Scientist: How does a small protein grip an exposed strand edge flanked by basic side chains, beside a partly greasy helical surface? That is the problem posed by this DUF5615 domain-containing protein from Spirosoma.

The target is MKLTDFAILADENINPILVNTLRDNGFDVAHINDVGLGNTPDYVILSYAYNQNRIVLTLDDDFGTLIFKNKQPFIGIIRLHPGHLIGNIHIPTLQAILATDIDYQLPFLLIAEKRTDRIHIRYRTYTT

Our starting 63-residue minibinder is EKHIDIPLTPKVMLRFMRDFLKSVKRIMEKGKSKGLSDEEMEEYRKMAIEEVKYWAKELAAAQ

Co-folded model of the target and the binder:
């Protein structure tokens, strides 16, 4: 599958600049604040995303326990790292993900890290 | 696990900045028809300006 095949649920820490950039690139993006799930536990967010056929876009490592230890079902997770960049700006990281030609297998975890001189992407899939 | 590196050379950074600015222009032109309030549009404008400042600083440091 291509990245553009996925609808997205943006976690509460994903700022409007990322959401609007994704929407301008043709993605169906829902933000958890817009669907009334602000300040909800991560397991509820992940369950909602799964039931809506959405991948999760997040800044946090909080979903790891849910998918690895608790084995909670998910479609895909994209984590932008570091989660607390000065200015809270992840556009280069997002654009690097969009430029990457991955044949996505489900479920997947993609971690994209902005470093000084590059974006480093780690991608893996899981069979349950 | 697969690892992919995308270098942030000056050429790539300029391409990303250009593509971002095109997106900003489209969003500012169409924001109300897509349901953004005046307050959301102004906040988006402020964030976009800060992004450009950050990239200009990063680009200068890369040269």
């Amino acid at each position: 599958m291509k990245l553009t095949d996925f609808a997205i649920l943006a976690d509460e820490n994903i700022n409007p600049i990322l959401v609007n950039t994704l929407r301008d690139n043709g993605f169906d993006v829902a933000h958890i604040n817009d669907v009334g799930l602000g300040n909800t536990p991560d397991y509820v967010i992940l369950s909602y995303a799964y039931n809506q056929n959405r991948i999760v876009l997040t800044l946090d490592d909080d979903f790891g326990t849910l998918i690895f230890k608790n084995k909670q079902p998910f479609i895909g997770i994209i984590r932008l790292h570091p989660g607390h960049l000065i200015g809270n700006i992840h556009i280069p990281t997002l654009q690097a993900i969009l430029a990457t030609d991955i044949d996505y297998q489900l479920p997947f975890l993609l971690i994209a890290e902005k470093r000084t001189d590059r974006i480093h992407i780690r991608y893996r899939t899981y069979t349950t | 696990e697969k690892h992919i590196d995308i270098p942030l050379t000056p050429k790539v950074m300029l391409r990303f900045m250009r593509d971002f600015l095109k997106s900003v222009k489209r969003i500012m032109e169409k924001g109300k028809s897509k349901g953004l309030s005046d307050e959301e549009m102004e906040e988006y404008r402020k964030m976009a300006i800060e992004e450009v400042k950050y990239w200009a600083k990063e680009l200068a440091a890369a040269q």

Colleague: The binder pairs a strand with that edge and lays two helices alongside. Every structure and effect here is computed, with no binding measured. Each round mutates the template, the best binder so far.

Scientist: Binder Glu1 forms salt bridges with target Arg122 and Arg124. Does p.Glu1Lys raise binding?

Colleague: It doesn't; predicted binding is flat. Lysine rests against Arg124 despite the like charge, suggesting those terminal bridges contribute little.

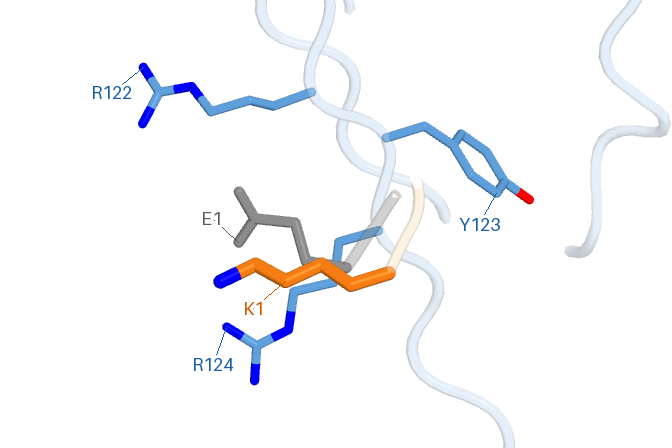
The p.Glu1Lys site, with the old side chain gray, the new orange, and target Arg122, Tyr123 and Arg124 blue. Each close-up shows one of several predicted models, with close polar atoms joined by dashes; only those that persist from model to model count as bonds in the text.

Scientist: Asp5, on the binder's strand, bridges to target Arg118 and hydrogen-bonds to His120. Would p.Asp5Asn be an upgrade?

Colleague: More of a wash, the model says. Asparagine hydrogen-bonds to Arg118, so the charge seems dispensable.

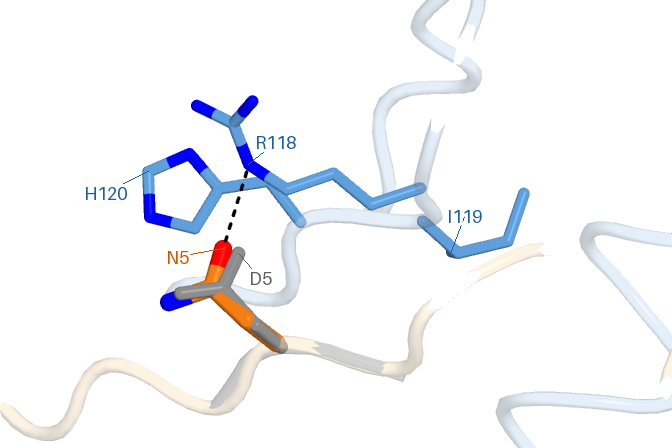
The p.Asp5Asn site beside target Arg118 and His120.

Scientist: How does replacing that same aspartate through p.Asp5Met affect the favourability of binding?

Colleague: It is predicted to be about unchanged. Methionine simply lies against target Arg118 and His120, so even polarity looks optional.

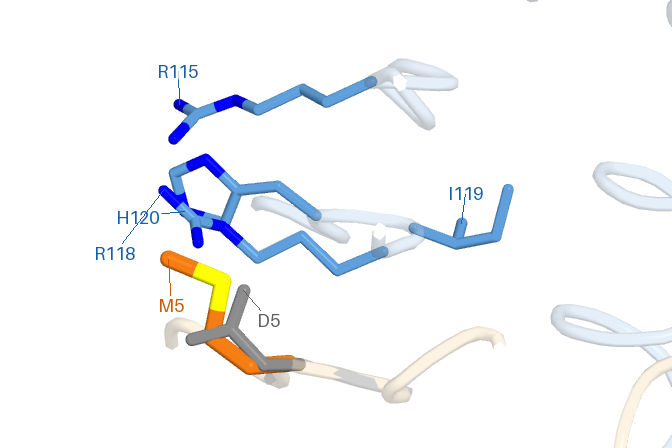
The p.Asp5Met site with target Arg118 and His120.

Scientist: Binder loop residue Leu8 nestles among target Lys114, Asp117, Arg118 and Ile119. Briefly, what should p.Asp5Asn/p.Leu8Ala do?

Colleague: It is expected to diminish binding. Alanine keeps the backbone bond to Asp117 but loses Lys114 and Ile119, and binder Glu58 loses its bridge to Lys114. Since Asn5 alone was tolerated, I suspect the shortened leucine.

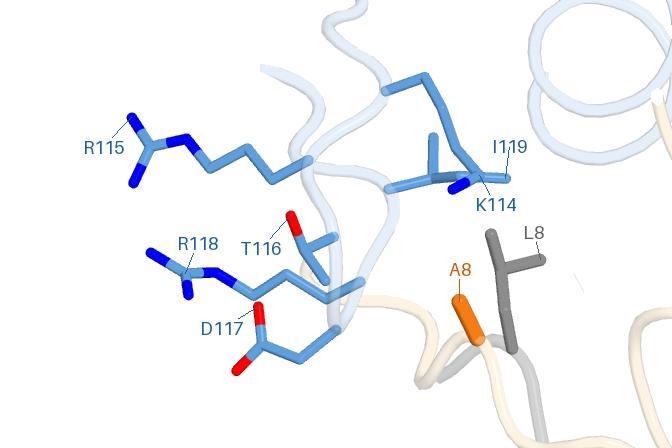
The p.Leu8Ala site in the double mutant, with target Lys114 through Ile119.

Scientist: Phe16, on the binder's first helix, covers target Gln95 and Ala96. Would p.Phe16Asp bind less well than the template?

Colleague: Yes, far less well by prediction, and no reliable bound arrangement emerges. Burying a carboxylate where a nonpolar ring sat is probably too costly.

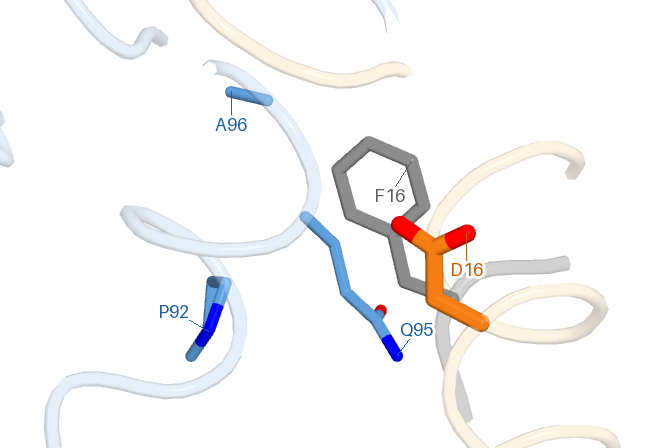
The p.Phe16Asp variant laid onto the template's pose, near target Pro92, Gln95 and Ala96.

Scientist: Binder strand residue Ile4 touches target Thr100 and Ile102 and pairs with Ile121's backbone. Does p.Ile4Tyr raise binding?

Colleague: No, predicted binding holds level. The ring keeps those contacts and leans on Ile121, while binder Asp5 loses its salt bridge. There is apparently room, but no reward for filling it.

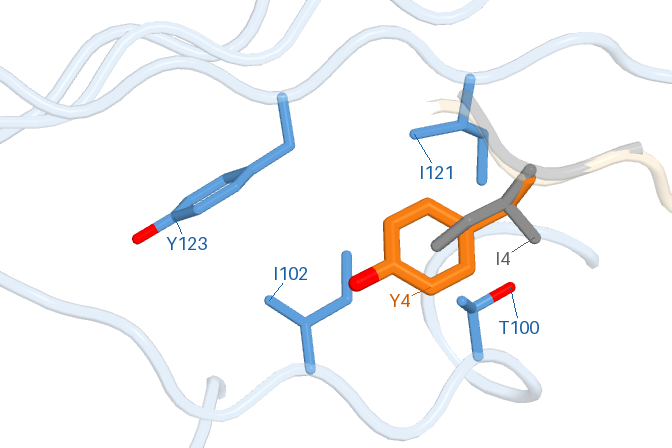
The p.Ile4Tyr site among target Thr100, Ile102 and Ile121.

Scientist: Suppose p.Leu8Ala alone trims the leucine lying against target Lys114 and Ile119. An upgrade?

Colleague: No, a predicted downgrade. Both contacts vanish again, and binder Met13 reaching target Pro92 doesn't compensate. This isolates the mutation and suggests the site needs a longer side chain.

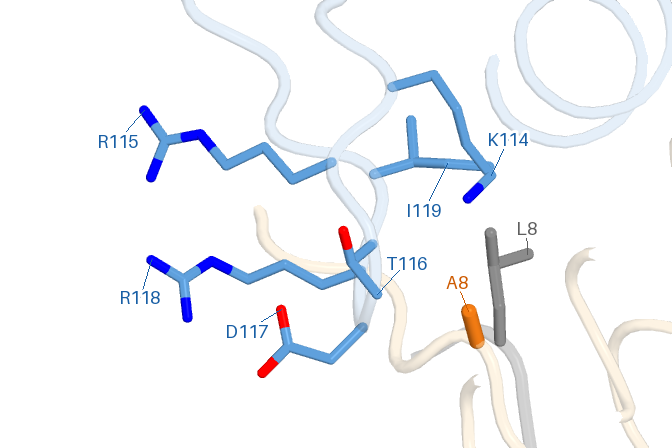
The lone p.Leu8Ala mutation beside target Lys114 through Ile119.

Scientist: How does p.Glu1Asp/p.Phe16Tyr affect binding, altering both the arginine-bridging glutamate and the ring over target Gln95 and Ala96?

Colleague: Computed binding barely moves. Asp1 touches target Arg124 without a salt bridge, while Tyr16 keeps the ring's contacts and adds Pro92. Retaining an aromatic probably preserves the fit.

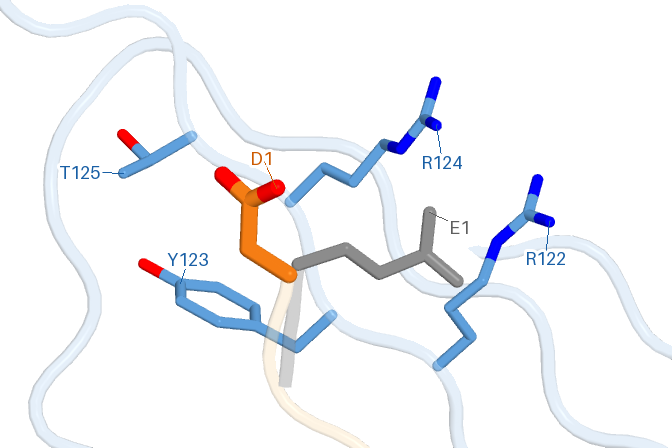
The p.Glu1Asp site in the double mutant, near target Arg122 through Thr125.

Scientist: Tyr54, on the binder's second helix, hydrogen-bonds to target Lys114, which Leu8 also touches. What is expected of p.Leu8Ala/p.Tyr54Val?

Colleague: Weaker predicted binding. Valine loses that bond and only grazes target Ile89. Ala8 is harmful by itself, so valine's share is unclear.

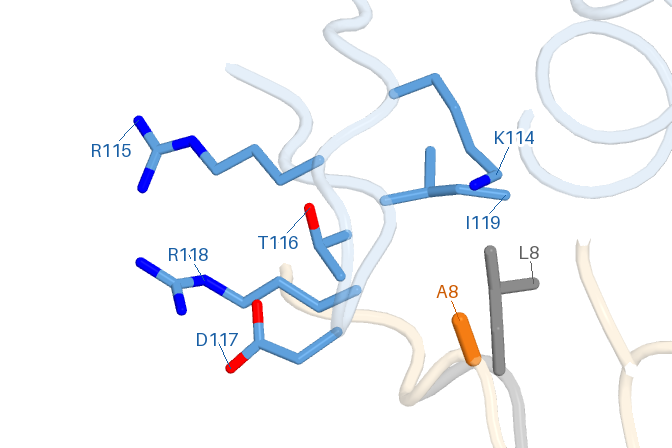
The p.Leu8Ala site in this pairing, with target Lys114 through Ile119.

Scientist: Glu51, on that same helix, lies against target Ile89 and Ile91. Would p.Glu51Gln bind less well?

Colleague: No, it is predicted to bind better, and becomes the template. Glutamine stays on Ile91 and hydrogen-bonds to target Asn88's backbone, while binder Tyr54 also meets Asn88. A neutral amide probably suits this greasy spot, and it can donate a hydrogen bond where a carboxylate cannot.

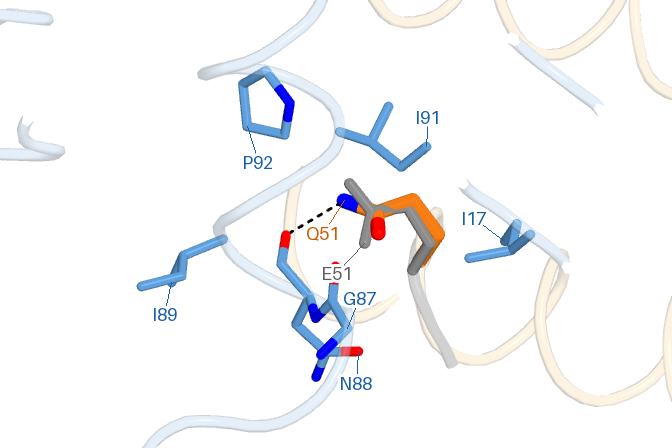
The p.Glu51Gln site with target Asn88, Ile89 and Ile91.

Scientist: In this template, binder Glu1 merely rests on target Arg122. Does p.Glu1Gln raise binding?

Colleague: It does in the model, so it is carried forward. Glutamine only brushes target Arg122, Tyr123 and Arg124, and binder Met47 regains contact with target Pro16. These contacts don't really explain the gain.

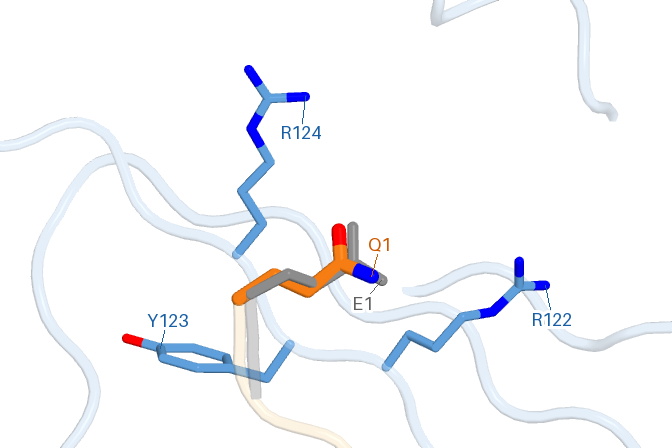
The p.Glu1Gln site near target Arg122, Tyr123 and Arg124.

Scientist: Binder Phe16 now covers target Pro92, Gln95 and Ala96. Would swapping in p.Phe16Leu be an upgrade?

Colleague: No, a computed downgrade. Leucine misses Ala96, and binder Gln51 and Tyr54 lose their bond and packing, respectively, with target Asn88. Greasiness alone seems insufficient without the ring's breadth.

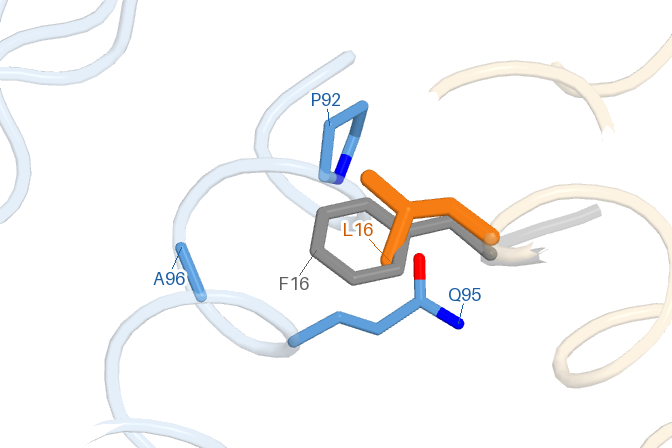
The p.Phe16Leu site against target Pro92, Gln95 and Ala96.

Scientist: Binder strand residue Ile6 touches target Ala96 and pairs with Ile119's backbone. How does p.Ile6Val affect binding?

Colleague: It is essentially unaffected in the prediction. Valine, also beta-branched and at home in strands, keeps both interactions.

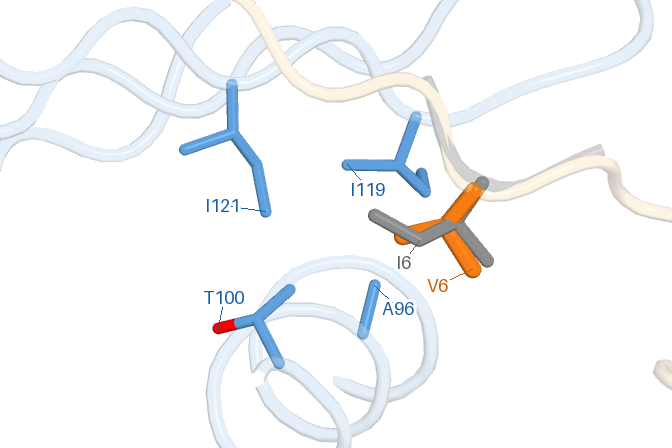
The p.Ile6Val site with target Ala96, Ile119 and Ile121.

Scientist: Binder Gln1 skims target Arg122 through Arg124. In short, what should p.Gln1Arg do?

Colleague: It is expected to diminish binding. Arginine only grazes Tyr123 and Arg124. Repulsion is tempting to blame, but lysine was tolerated in the earlier template, so charge alone doesn't explain it.

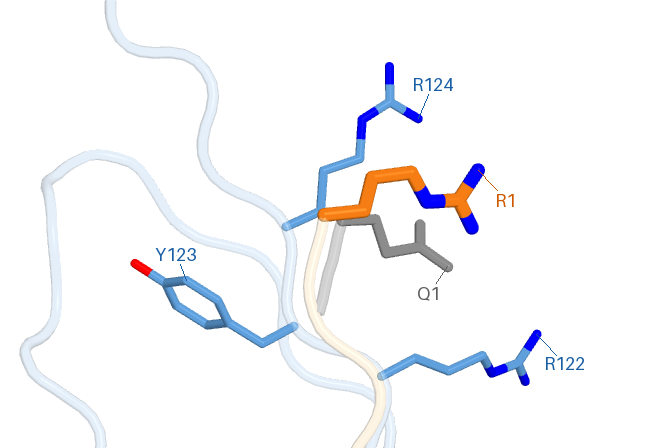
The p.Gln1Arg site near target Arg122, Tyr123 and Arg124.

Scientist: With binder Ile4 on target Thr100 and Ile102, and Phe16 over the Pro92 to Ala96 patch, would p.Ile4Trp/p.Phe16Leu bind less well?

Colleague: Yes, less well as modelled. Tryptophan spreads onto target Ile121 and Tyr123, binder Lys2 stops packing against Tyr123, and Leu16 again misses Ala96. Leu16 alone already hurt, so tryptophan isn't shown to be harmful, only unable to rescue it.

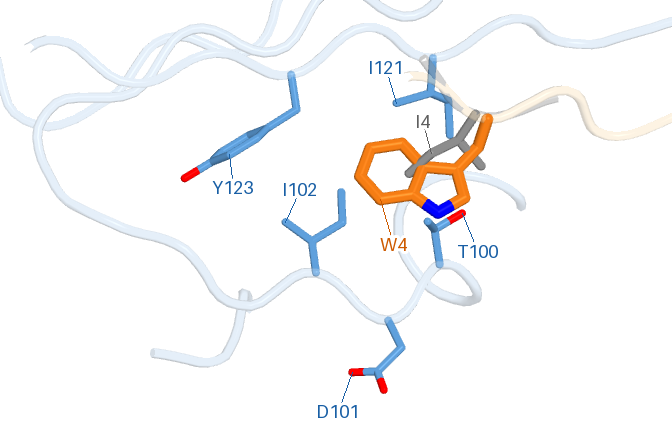
The p.Ile4Trp site in the double mutant, with target Thr100, Ile102, Ile121 and Tyr123.

Scientist: Binder Leu8 still sits among target Lys114 and Asp117 through Ile119, while Ala61, on the second helix, has no lasting target contact. Does p.Leu8His/p.Ala61Lys raise binding?

Colleague: It does, by a large predicted margin, and both mutations enter the template. Histidine keeps leucine's contacts and adds a hydrogen bond to target Thr116's backbone, plausibly supplying bulk and a polar partner together. Lys61 stays clear of the target, but neither was tried alone, so the credit can't be divided.

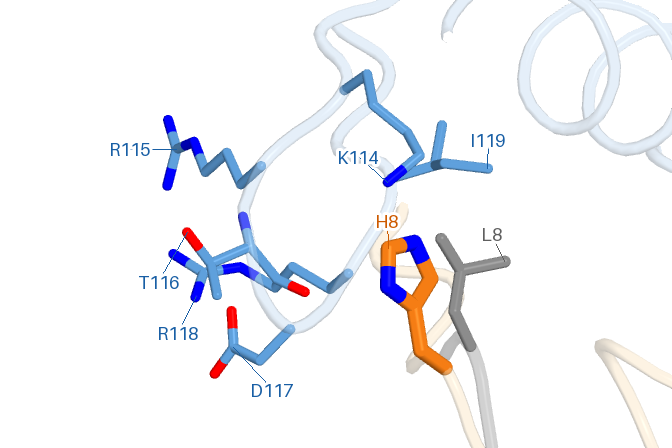
The p.Leu8His site in the double mutant, with target Lys114 through Ile119, including Thr116.

Scientist: Phe20, on the binder's first helix, sits against target Ile17 and Ile91. Would p.Phe20Leu be an upgrade?

Colleague: No, a large predicted downgrade. Leucine keeps Ile91 and meets Gln95 but loses Ile17, and binder His8 slips off target Ile119. The ring probably spans the two isoleucines in a way leucine cannot.

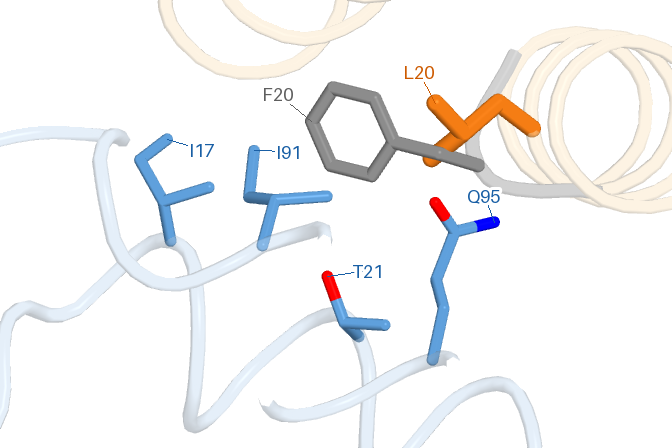
The p.Phe20Leu site among target Ile17, Ile91 and Gln95.

Scientist: Which design comes out best overall?

Colleague: The one carrying p.Glu1Gln/p.Leu8His/p.Glu51Gln/p.Ala61Lys, predicted to bind far better than the start, with a confidently modelled interface.

Its sequence is QKHIDIPHTPKVMLRFMRDFLKSVKRIMEKGKSKGLSDEEMEEYRKMAIEQVKYWAKELAKAQ

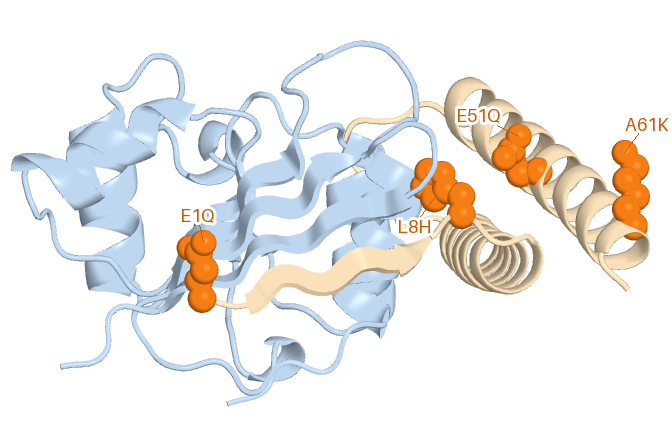
The final complex, with the target pale blue, the binder pale orange and side chains that differ from the start as orange spheres.

Scientist: So what does this target want from a binder?

Colleague: The predictions favor a strand paired along target Ile119 to Tyr123, backed by aromatic rings at binder position 16, over Pro92 to Ala96, and position 20, across Ile17 and Ile91. Position 8 needs enough bulk to reach target Lys114 and Ile119, with histidine, accompanied by Lys61, faring best. Neutral glutamine is favored at 51, by target Asn88, and at 1, for unclear reasons. Positions 4, 5 and 6 tolerate the single substitutions tried, and the salt bridges to the target's arginines look dispensable. Avoid alanine at 8, aspartate at 16, leucine in place of either ring, and arginine at 1.